Substitutions in an antibody Fv directed at a Cohaesibacter DUF3168 domain-containing protein

The target, a DUF3168 domain-containing protein from Cohaesibacter (residues unprefixed): MALDTAKAQEALVIKLTDAAICDGRVYDFLPESSSSQKGAVGQVYPFCVLDDLRIEEDDVGRAQRDLLYQVVQVWTKAGGKAEAQQISDAIKALLHRLTLAVSDGQSLRIVWENTQVFNDADGRAYRGAMRFRIHHEEDC

The starting Fv (heavy chain H: and light chain L:, each numbered sequentially): VH: EVQLQQSGAELVKPGASVKLSCKASGYTFTDYVMHWVKQRPGRGLEWIGRITPIIDMAKYNEKFKSKATLTVDKPSSTAYMQLSSLTSEDSAVYYCARMLLSPRSKDRYWGQGTTLTVSS VL: QAVVTQESALTTSPGETVTLTCRSSTGAESVLPSANWVQEKPDHLFTGLIGGASIRFPGVPARFSGSLIGNKAALTITGAQTEDEAIYFCALIEGTRWVFGGGTKLTVL

Co-folded model of the target and the binder:
């Protein structure tokens, strides 16, 4: 059964929101933003954005329906780089080596790869960018 | 199977401090925010604050910032609320609760409450 | 100091439809989709009913429904039963904090 990427991201959003990451301002879609999210809550910081899931093929040309990549971004202002790092560390602690249930018989195995924290040169904001490798597992 | 087990009733004198506990079981403690709520008869419910256990960060209702201190002990899956400088106005039932922001998360788990009586 | 306003008491009869309402003193409609409805029965028994203004939690009877009506969140009990006699609290998120209403005591006679 192929993974529904929308349901996978929904599970990630719920996971982060339940822990009140960014006070629950966790978004999986930015219809009009090029570099930052102005969601229904407006420009309230901090907030967290999940980039689109990326699916990769294996080395022999078969679709690797079981291997995905997720970038998670955290945006901060008044709390600076320290807040961005703290929230990124919390997201890593929640997701690293987690097996996350998505639907009946399906799950995601999530592995943190790296974190980069930097300031946005054009804004007075700071950003944490985390990369996760995700294995889709079907337990049947 | 999710349970929030709160500490027993307290009888304390004005001016003292008290520390109430809430032990979570049946789920991963650091995955969920924990809230604290005050109930006095005829006064409804008042939100005291919340704590995010994974980063040990509390946020408070302004009314309670000088009254309550929220902490956690991750290894024992236990949340704590300390109330200071007690007065008769602090006599109430206090609840811990898992109330979640996402509409897709179940927000059905409340502790049984701890009755605090402040009496001279 | 934000105030969440609910009716203080309502009386209904078995089989009737009753609607409880909840609004914020700020009138901010953006917070209404966060509305949670919680039932309190004797011995401090709290049960979550509705989250996200309209989403019924598992195990909650179908007679309970949540909606938004104008600048209010609403809890409707269609075909009230005697066991529905309870206090019903609304909770909204204003800014970074939860704000509870004063609760509505529902009497079913």
């Amino acid at each position: 059964m192929a993974l529904d990427t929308a349901k996978a991201q929904e599970a990630l959003v719920i996971k982060l929101t339940d822990a009140a990451i960014c006070d629950g301002r966790v978004y999986d879609f930015l219809p009009e933003s090029s570099s930052s999210q102005k969601g229904a809550v407006g420009q309230v910081y901090p907030f967290c954005v999940l980039d689109d899931l990326r699916i990769e093929e294996d080395d022999v040309g078969r679709a690797q329906r079981d291997l995905l990549y997720q970038v998670v971004q955290v945006w901060t202002k008044a709390g600076g780089k320290a807040e961005a790092q703290q929230i990124s560390d919390a997201i890593k602690a929640l997701l690293h080596r987690l097996t996350l249930a998505v639907s009946d018989g399906q799950s995601l195995r999530i592995v943190w790869e790296n974190t980069q924290v930097f300031n946005d040169a054009d804004g007075r904001a700071y950003r944490g960018a985390m990369r996760f490798r995700i294995h889709h597992e079907e337990d049947c | 199977e999710v349970q929030l087990q709160q500490s027993g009733a307290e009888l304390v004198k004005p001016g003292a401090s008290v520390k109430l506990s809430c032990k979570a079981s049946g789920y991963t403690f650091t995955d969920y925010v924990m809230h604290w709520v005050k109930q006095r008869p005829g006064r409804g419910l008042e939100w005291i604050g919340r704590i995010t256990p994974i980063i040990d960060m509390a946020k408070y209702n302004e009314k309670f910032k000088s009254k309550a201190t929220l902490t956690v002990d991750k290894p024992s899956s236990t949340a704590y609320m300390q109330l200071s400088s007690l007065t008769s106005e602090d006599s109430a039932v206090y609840y811990c609760a898992r109330m979640l922001l996402s509409p897709r998360s179940k927000d059905r788990y409340w502790g049984q409450g701890t009755t605090l009586t402040v009496s001279s | 100091q934000a105030v969440v306003t609910q009716e203080s008491a309502l009386t209904t009869s078995p089989g009737e439809t009753v609607t409880l309402t909840c609004r914020s003193s700020t009138g901010a409609e953006s917070v209404l989709p966060s509305a949670n409805w919680v039932q309190e029965k004797p011995d401090h028994l709290f049960t979550g009913l509705i989250g996200g203004a309209s989403i019924r939690f598992p195990g909650v009877p179908a007679r309970f429904s949540g909606s938004l009506i104008g600048n209010k969140a609403a809890l409707t009990i269609t075909g009230a039963q005697t066991e529905d006699e309870a206090i019903y609290f609304c909770a909204l998120i204003e800014g970074t904090r939860w704000v509870f209403g004063g609760g509505t005591k529902l009497t079913v006679l």

All structures and outcomes described here are computed predictions, and none has been measured.

1. H:Pro103Tyr ranks lower than the starting design, which remains the working design. Neither side chain at this CDR-H3 position holds a steady contact, but neighbouring H:Arg104 stops packing against target Glu10. The proline may help by constraining the loop.

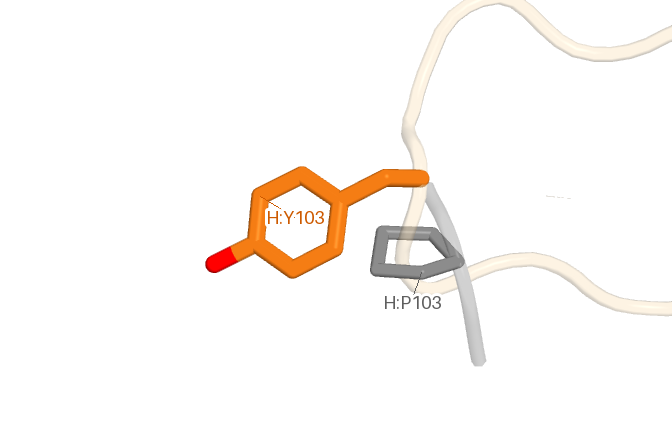
H:Pro103Tyr, with no target residue near enough to draw; close-ups show old side chains in gray, new ones in orange and target residues in blue. Dashes in these pictures mark polar contacts in a single prediction; the discussion ignores those that don't recur across predictions.

2. H:Val33Ala, H:Met57Ile and L:Val31Glu together rank higher and enter the working design. In CDR-H1, H:Ala33 keeps the backbone hydrogen bond to Asp18 but gives up Ala20, which H:Arg50 now touches. H:Ile57 gains contact with Gln86, while L:Glu31, like the valine, has no steady partner. H:Arg104 loses its packing on Glu10 and adds a salt bridge to Asp28. No single substitution can be credited.

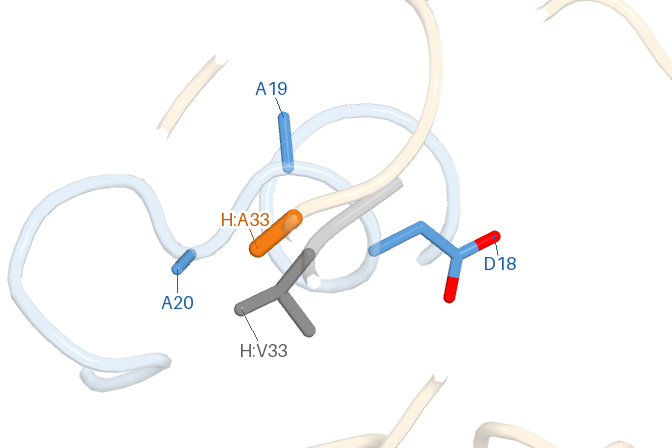
H:Val33Ala beside target Asp18, Ala19 and Ala20.

3. H:Ile55Val leaves the ranking about level and is not adopted. Either CDR-H2 side chain rests on helical Ala90, so the extra carbon seems dispensable. The loss of contacts from H:Leu101 to Ala20 and H:Arg104 to Asp28 has little apparent cost.

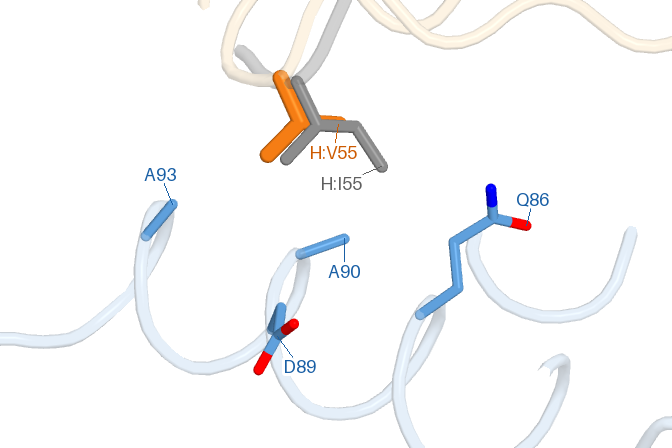
H:Ile55Val with target Gln86, Asp89, Ala90 and Ala93.

4. With H:Ile54Asn, H:Ser102Val and L:Gly95Leu, the candidate ranks far lower. H:Asn54 trades packing on Ala93 and Leu94 for a hydrogen bond to the Ala90 backbone, plausibly a poor exchange on a nonpolar surface. H:Val102 meets Ile14 instead of Thr17, and L:Leu95 leans on Arg25 where glycine made a backbone hydrogen bond. Asp18 gains a salt bridge from H:Arg104 but loses its hydrogen bond from H:Ser105.

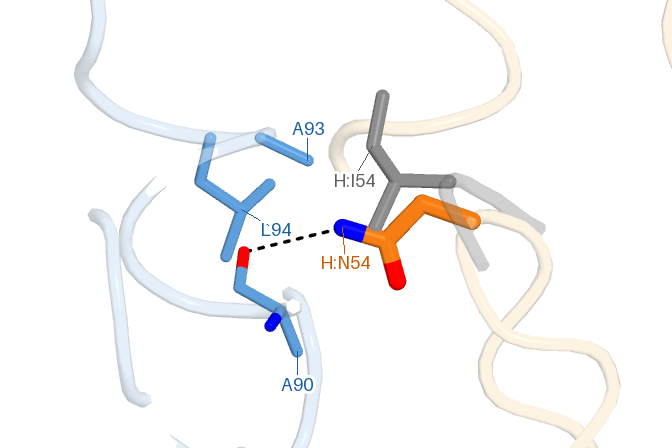
H:Ile54Asn with target Ala90, Ala93 and Leu94.

5. H:Thr52Ser alone ranks higher and is carried forward. Serine retains the hydrogen bond from CDR-H2 to the Ala19 backbone. New hydrogen bonds join the backbones of H:Asp31 and Ala19 and link H:Arg50 to the Asp23 backbone, while H:Ile54 reaches Ala90. Removing a methyl group may let the loops settle more closely, although H:Arg50 releases Ala20, H:Ile57 leaves Gln86 and H:Arg104 parts from Asp28.

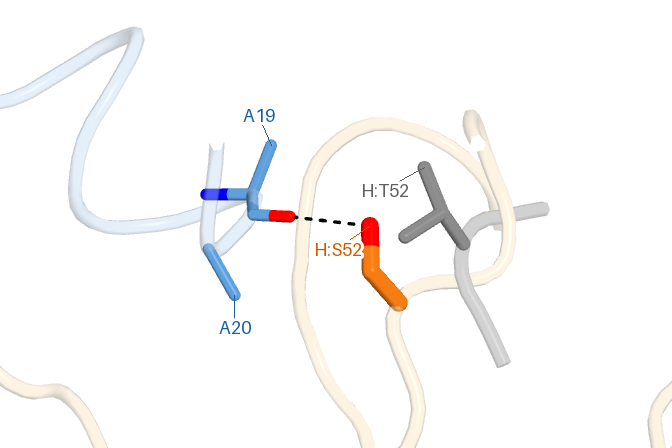
H:Thr52Ser beside target Ala19 and Ala20.

6. Combining H:Ser52Asn, H:Arg104Tyr and H:Ser105Ala gives a far lower rank. H:Asn52 still bonds to the Ala19 backbone, and H:Tyr104 still lies against Glu10 and Ile14. However, the salt bridge to Glu10 disappears, and alanine cannot replace the serine's hydrogen bond to Asp18. These polar losses may contribute, as may the added bulk of H:Asn52.

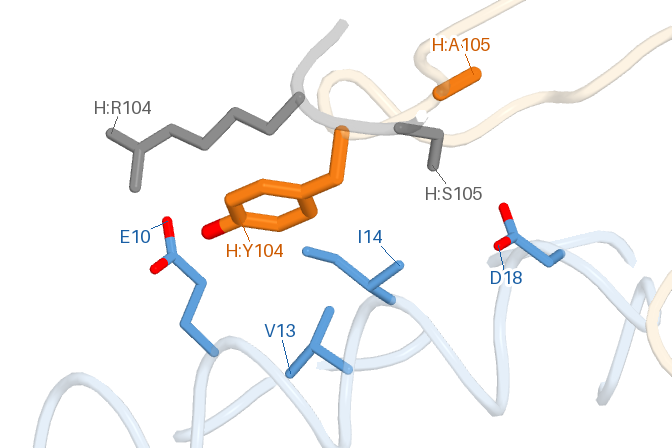
H:Arg104Tyr and H:Ser105Ala with target Glu10, Ile14 and Asp18.

7. The candidate carrying H:Asp31Trp, H:Leu101His, H:Arg104Lys and H:Ser105Lys ranks lower. Tryptophan replaces the salt bridge to Lys15 with packing on Lys15, Leu94 and Leu98. H:His101 keeps Thr17 but loses Ala20, and H:Lys104 holds neither Glu10 nor Ile14. H:Lys105 turns the hydrogen bond to Asp18 into a salt bridge, apparently too little to offset the reduced CDR-H3 packing.

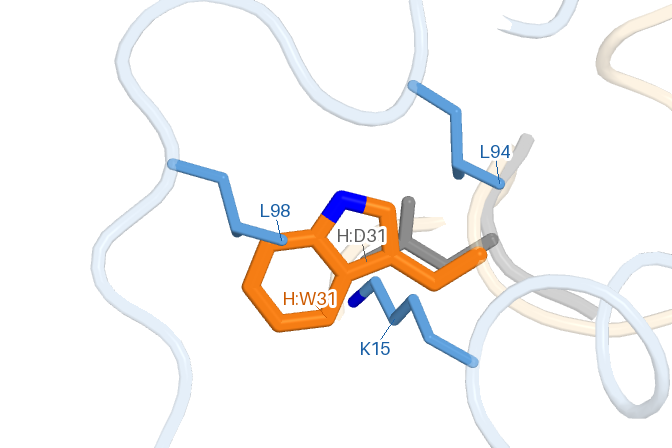
H:Asp31Trp with target Lys15, Leu94 and Leu98.

8. H:Ile54Val, H:Ile55Leu, H:Leu100Pro and H:Arg104Leu rank higher as a set, and all join the working design. H:Val54 keeps Ala90 and Leu94 but drops Ala93, while H:Leu55 extends beyond Ala90 to Ile21 and Ile87. H:Leu104 preserves packing on Glu10 and Ile14 without the salt bridge. H:Pro100 gives up contact with Asp18, which now lies near the like-charged H:Asp107. A better hydrophobic fit in CDR-H2 may outweigh these costs, though its effect is not isolated.

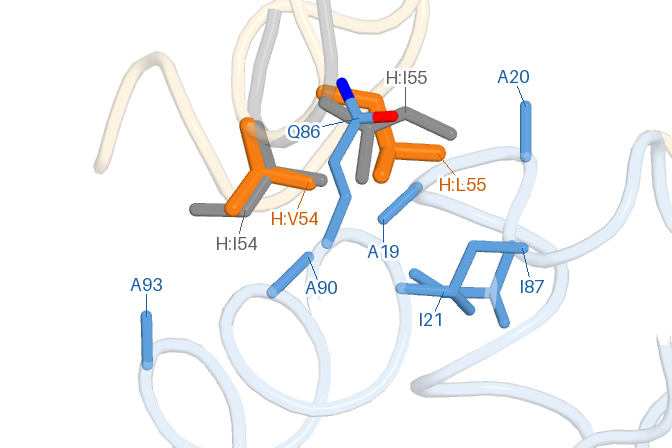
H:Ile54Val and H:Ile55Leu with target Ile21, Ile87, Ala90 and Ala93.

9. A lower rank follows from H:Tyr32Leu, H:Ala33Ser and H:Leu104Lys. Both CDR-H1 positions keep their contacts with Asp18, which also gains hydrogen bonds from the CDR-H3 backbone. H:Lys104 forms a salt bridge with Glu10 but leaves Ile14, suggesting that covering this nonpolar residue matters more than pairing charges.

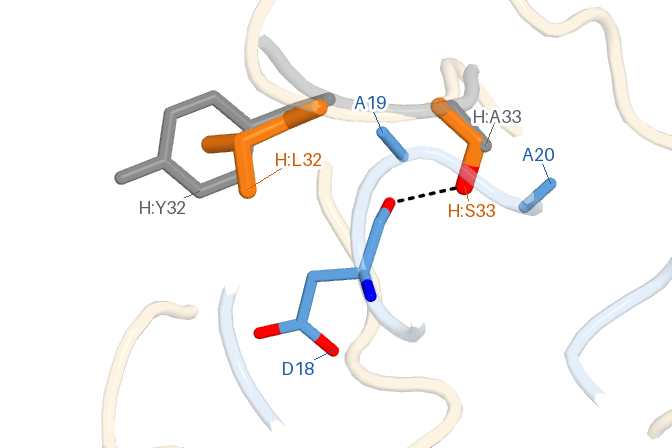
H:Ala33Ser and H:Tyr32Leu beside target Asp18, Ala19 and Ala20.

10. H:Ala33Asn, H:Ser102Val, H:Leu104Asn and H:Ser105His rank far lower. H:Asn33 adds a hydrogen bond to the Asp18 backbone and touches Ala20, H:Val102 sits more fully on Thr17, and H:His105 reaches Ile14 while still bonding to Asp18. Yet H:Asn104 only grazes Glu10, the pose shifts, and L:Thr96 loses its hydrogen bond to Asp23. The local gains may come at the expense of overall fit.

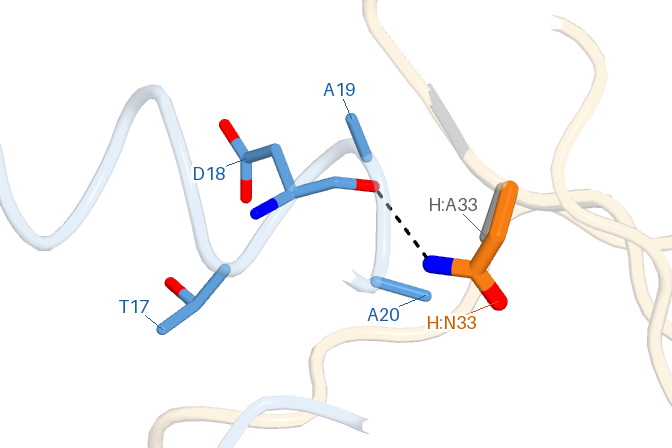
H:Ala33Asn with target Thr17 through Ala20.

11. With H:Val54Ile, H:Leu55Phe and H:Ser102Thr, the ranking is lower. H:Ile54 retains Ala90 but loses Leu94, H:Phe55 adds Gln86 to the leucine's contacts, and H:Thr102 merely brushes Ile14 as well as Thr17. Enlarging both adjacent CDR-H2 residues may crowd the hydrophobic patch.

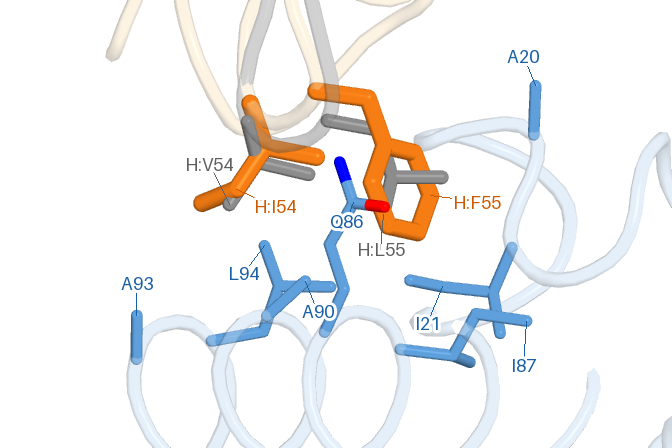
H:Leu55Phe and H:Val54Ile with target Ile21, Gln86, Ile87, Ala90 and Leu94.

12. H:Asp31Glu, H:Tyr32Lys, H:Ala33Tyr and H:Leu101Trp produce a candidate that ranks far lower. No reliable binding arrangement is predicted, so new contacts cannot be assigned. The replaced residues engage Lys15 and Thr17 through Ala20, partly backbone to backbone, a close approach that added aromatic bulk could obstruct.

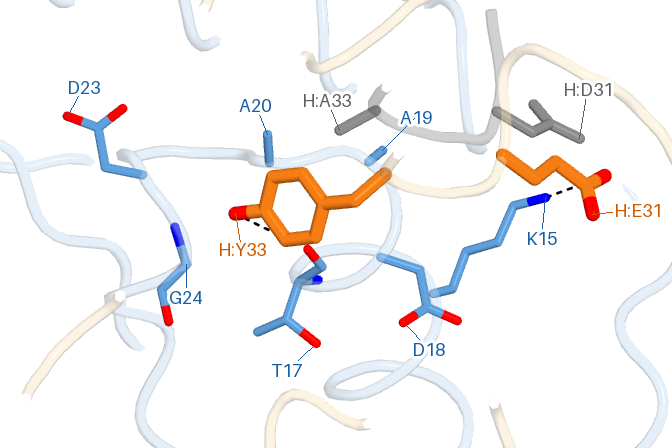
H:Ala33Tyr and H:Asp31Glu with target Lys15, Asp18, Ala19 and Ala20.

13. The set H:Asp31Leu, H:Tyr32Arg and H:Leu55Lys ranks far lower, and its placement on the target is uncertain. It removes the charge paired with Lys15 and the ring lying against Asp18. It also puts lysine where leucine meets Ile21, Ile87 and Ala90, probably a costly place to bury a charge.

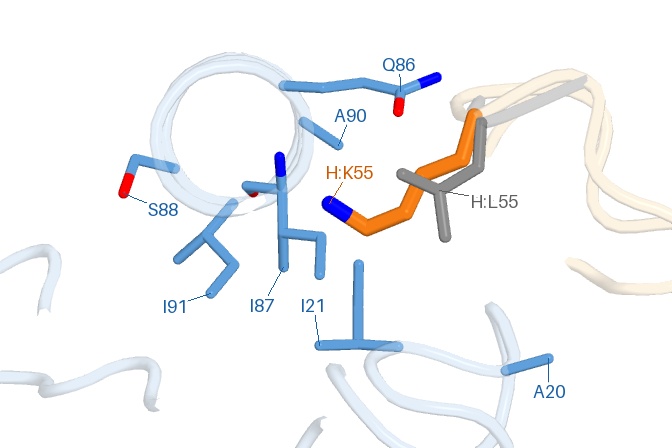
H:Leu55Lys laid onto the working design's pose, with target Ile21, Ile87 and Ala90.

14. H:Ala33Trp, H:Ser52His, H:Val54Ile and L:Thr96Ser together rank far lower, with no dependable pose. In the working design, H:Val54 contacts Ala90 and Leu94, L:Thr96 bonds to Asp23, and the small H:Ala33 and H:Ser52 bond to the backbone of Asp18 and Ala19. Rings probably lack room so near that backbone.

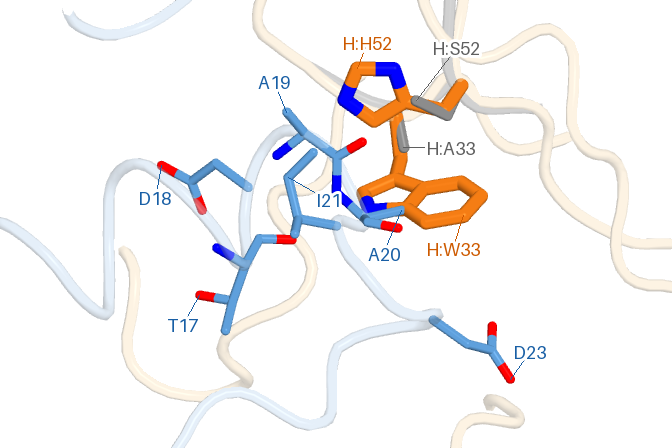
H:Ala33Trp and H:Ser52His laid onto the working design's pose, with target Asp18, Ala19 and Ala20.

15. Introducing H:Arg50Lys, H:Ser52Gly and H:Ser102Gly sends the rank far lower and leaves the complex poorly defined. H:Gly52 lacks the hydroxyl that bonds to Ala19, and lysine may not reproduce the arginine's salt bridge to Asp23. H:Ser102 only skims Thr17, but glycine there could loosen CDR-H3.

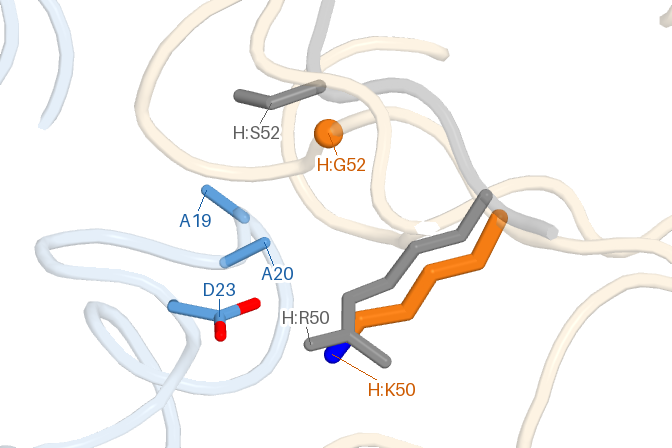
H:Arg50Lys and H:Ser52Gly laid onto the working design's pose, with target Ala19, Ala20 and Asp23.

16. H:Asp31Tyr ranks about the same as the working design and is not retained. The backbone hydrogen bond to Ala19 persists, while packing on Lys15, Leu94 and Leu98 replaces the salt bridge to Lys15, seemingly an even exchange.

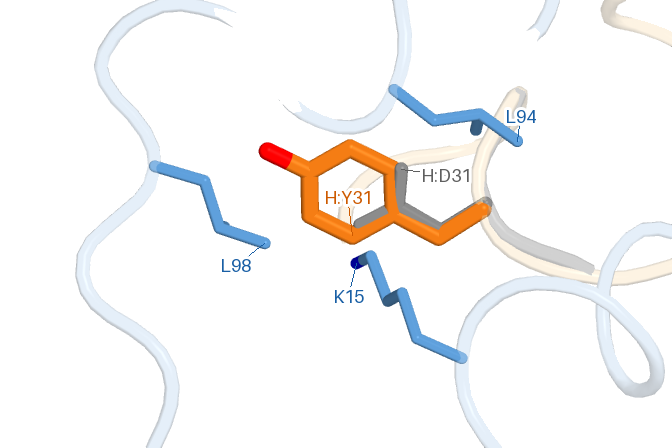
H:Asp31Tyr with target Lys15, Leu94 and Leu98.

The best design overall is candidate 8, which ranks far higher than the start and has a confidently predicted interface. It carries H:Val33Ala, H:Thr52Ser, H:Ile54Val, H:Ile55Leu, H:Met57Ile, H:Leu100Pro, H:Arg104Leu and L:Val31Glu.

Its sequence is: VH: EVQLQQSGAELVKPGASVKLSCKASGYTFTDYAMHWVKQRPGRGLEWIGRISPVLDIAKYNEKFKSKATLTVDKPSSTAYMQLSSLTSEDSAVYYCARMPLSPLSKDRYWGQGTTLTVSS VL: QAVVTQESALTTSPGETVTLTCRSSTGAESELPSANWVQEKPDHLFTGLIGGASIRFPGVPARFSGSLIGNKAALTITGAQTEDEAIYFCALIEGTRWVFGGGTKLTVL

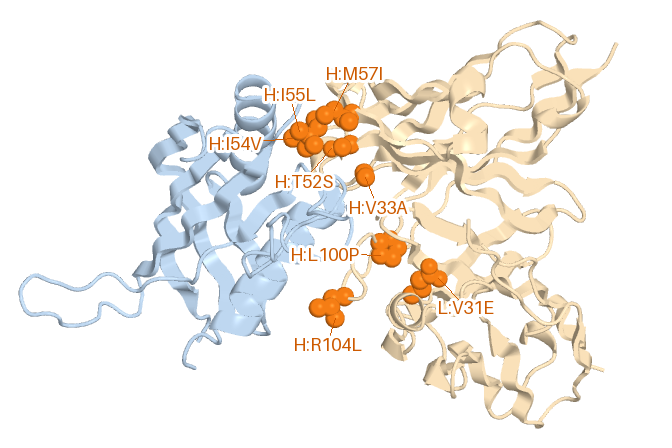
The final complex, with the target in pale blue, the binder in pale orange and side chains that differ from the start as orange spheres.

Against this target, the predictions favour small residues facing the backbone of Asp18 and Ala19, namely H:Ala33 and H:Ser52, the latter being the only improvement shown in isolation. They also favour moderately sized aliphatic residues on either side: H:Val54 and H:Leu55 over Ile21, Ile87, Ala90 and Leu94, H:Leu101 on Thr17 and Ala20, and H:Leu104 on Glu10 and Ile14. Asp18 is held by the ring of H:Tyr32 and the hydroxyl of H:Ser105, and Asp23 by the basic H:Arg50 and H:Lys59 together with L:Thr96. Opposite Lys15, H:Asp31 and H:Tyr31 serve about equally.

The predictions disfavour replacing H:Pro103 with tyrosine, even without a direct contact. On the weaker evidence of combined substitutions, they also disfavour bulk in place of H:Ala33 or H:Ser52, polar or charged replacements for H:Val54 and H:Leu55, removal of the H:Ser52 or H:Ser105 hydroxyl, and any replacement for H:Leu104 that lets go of Ile14.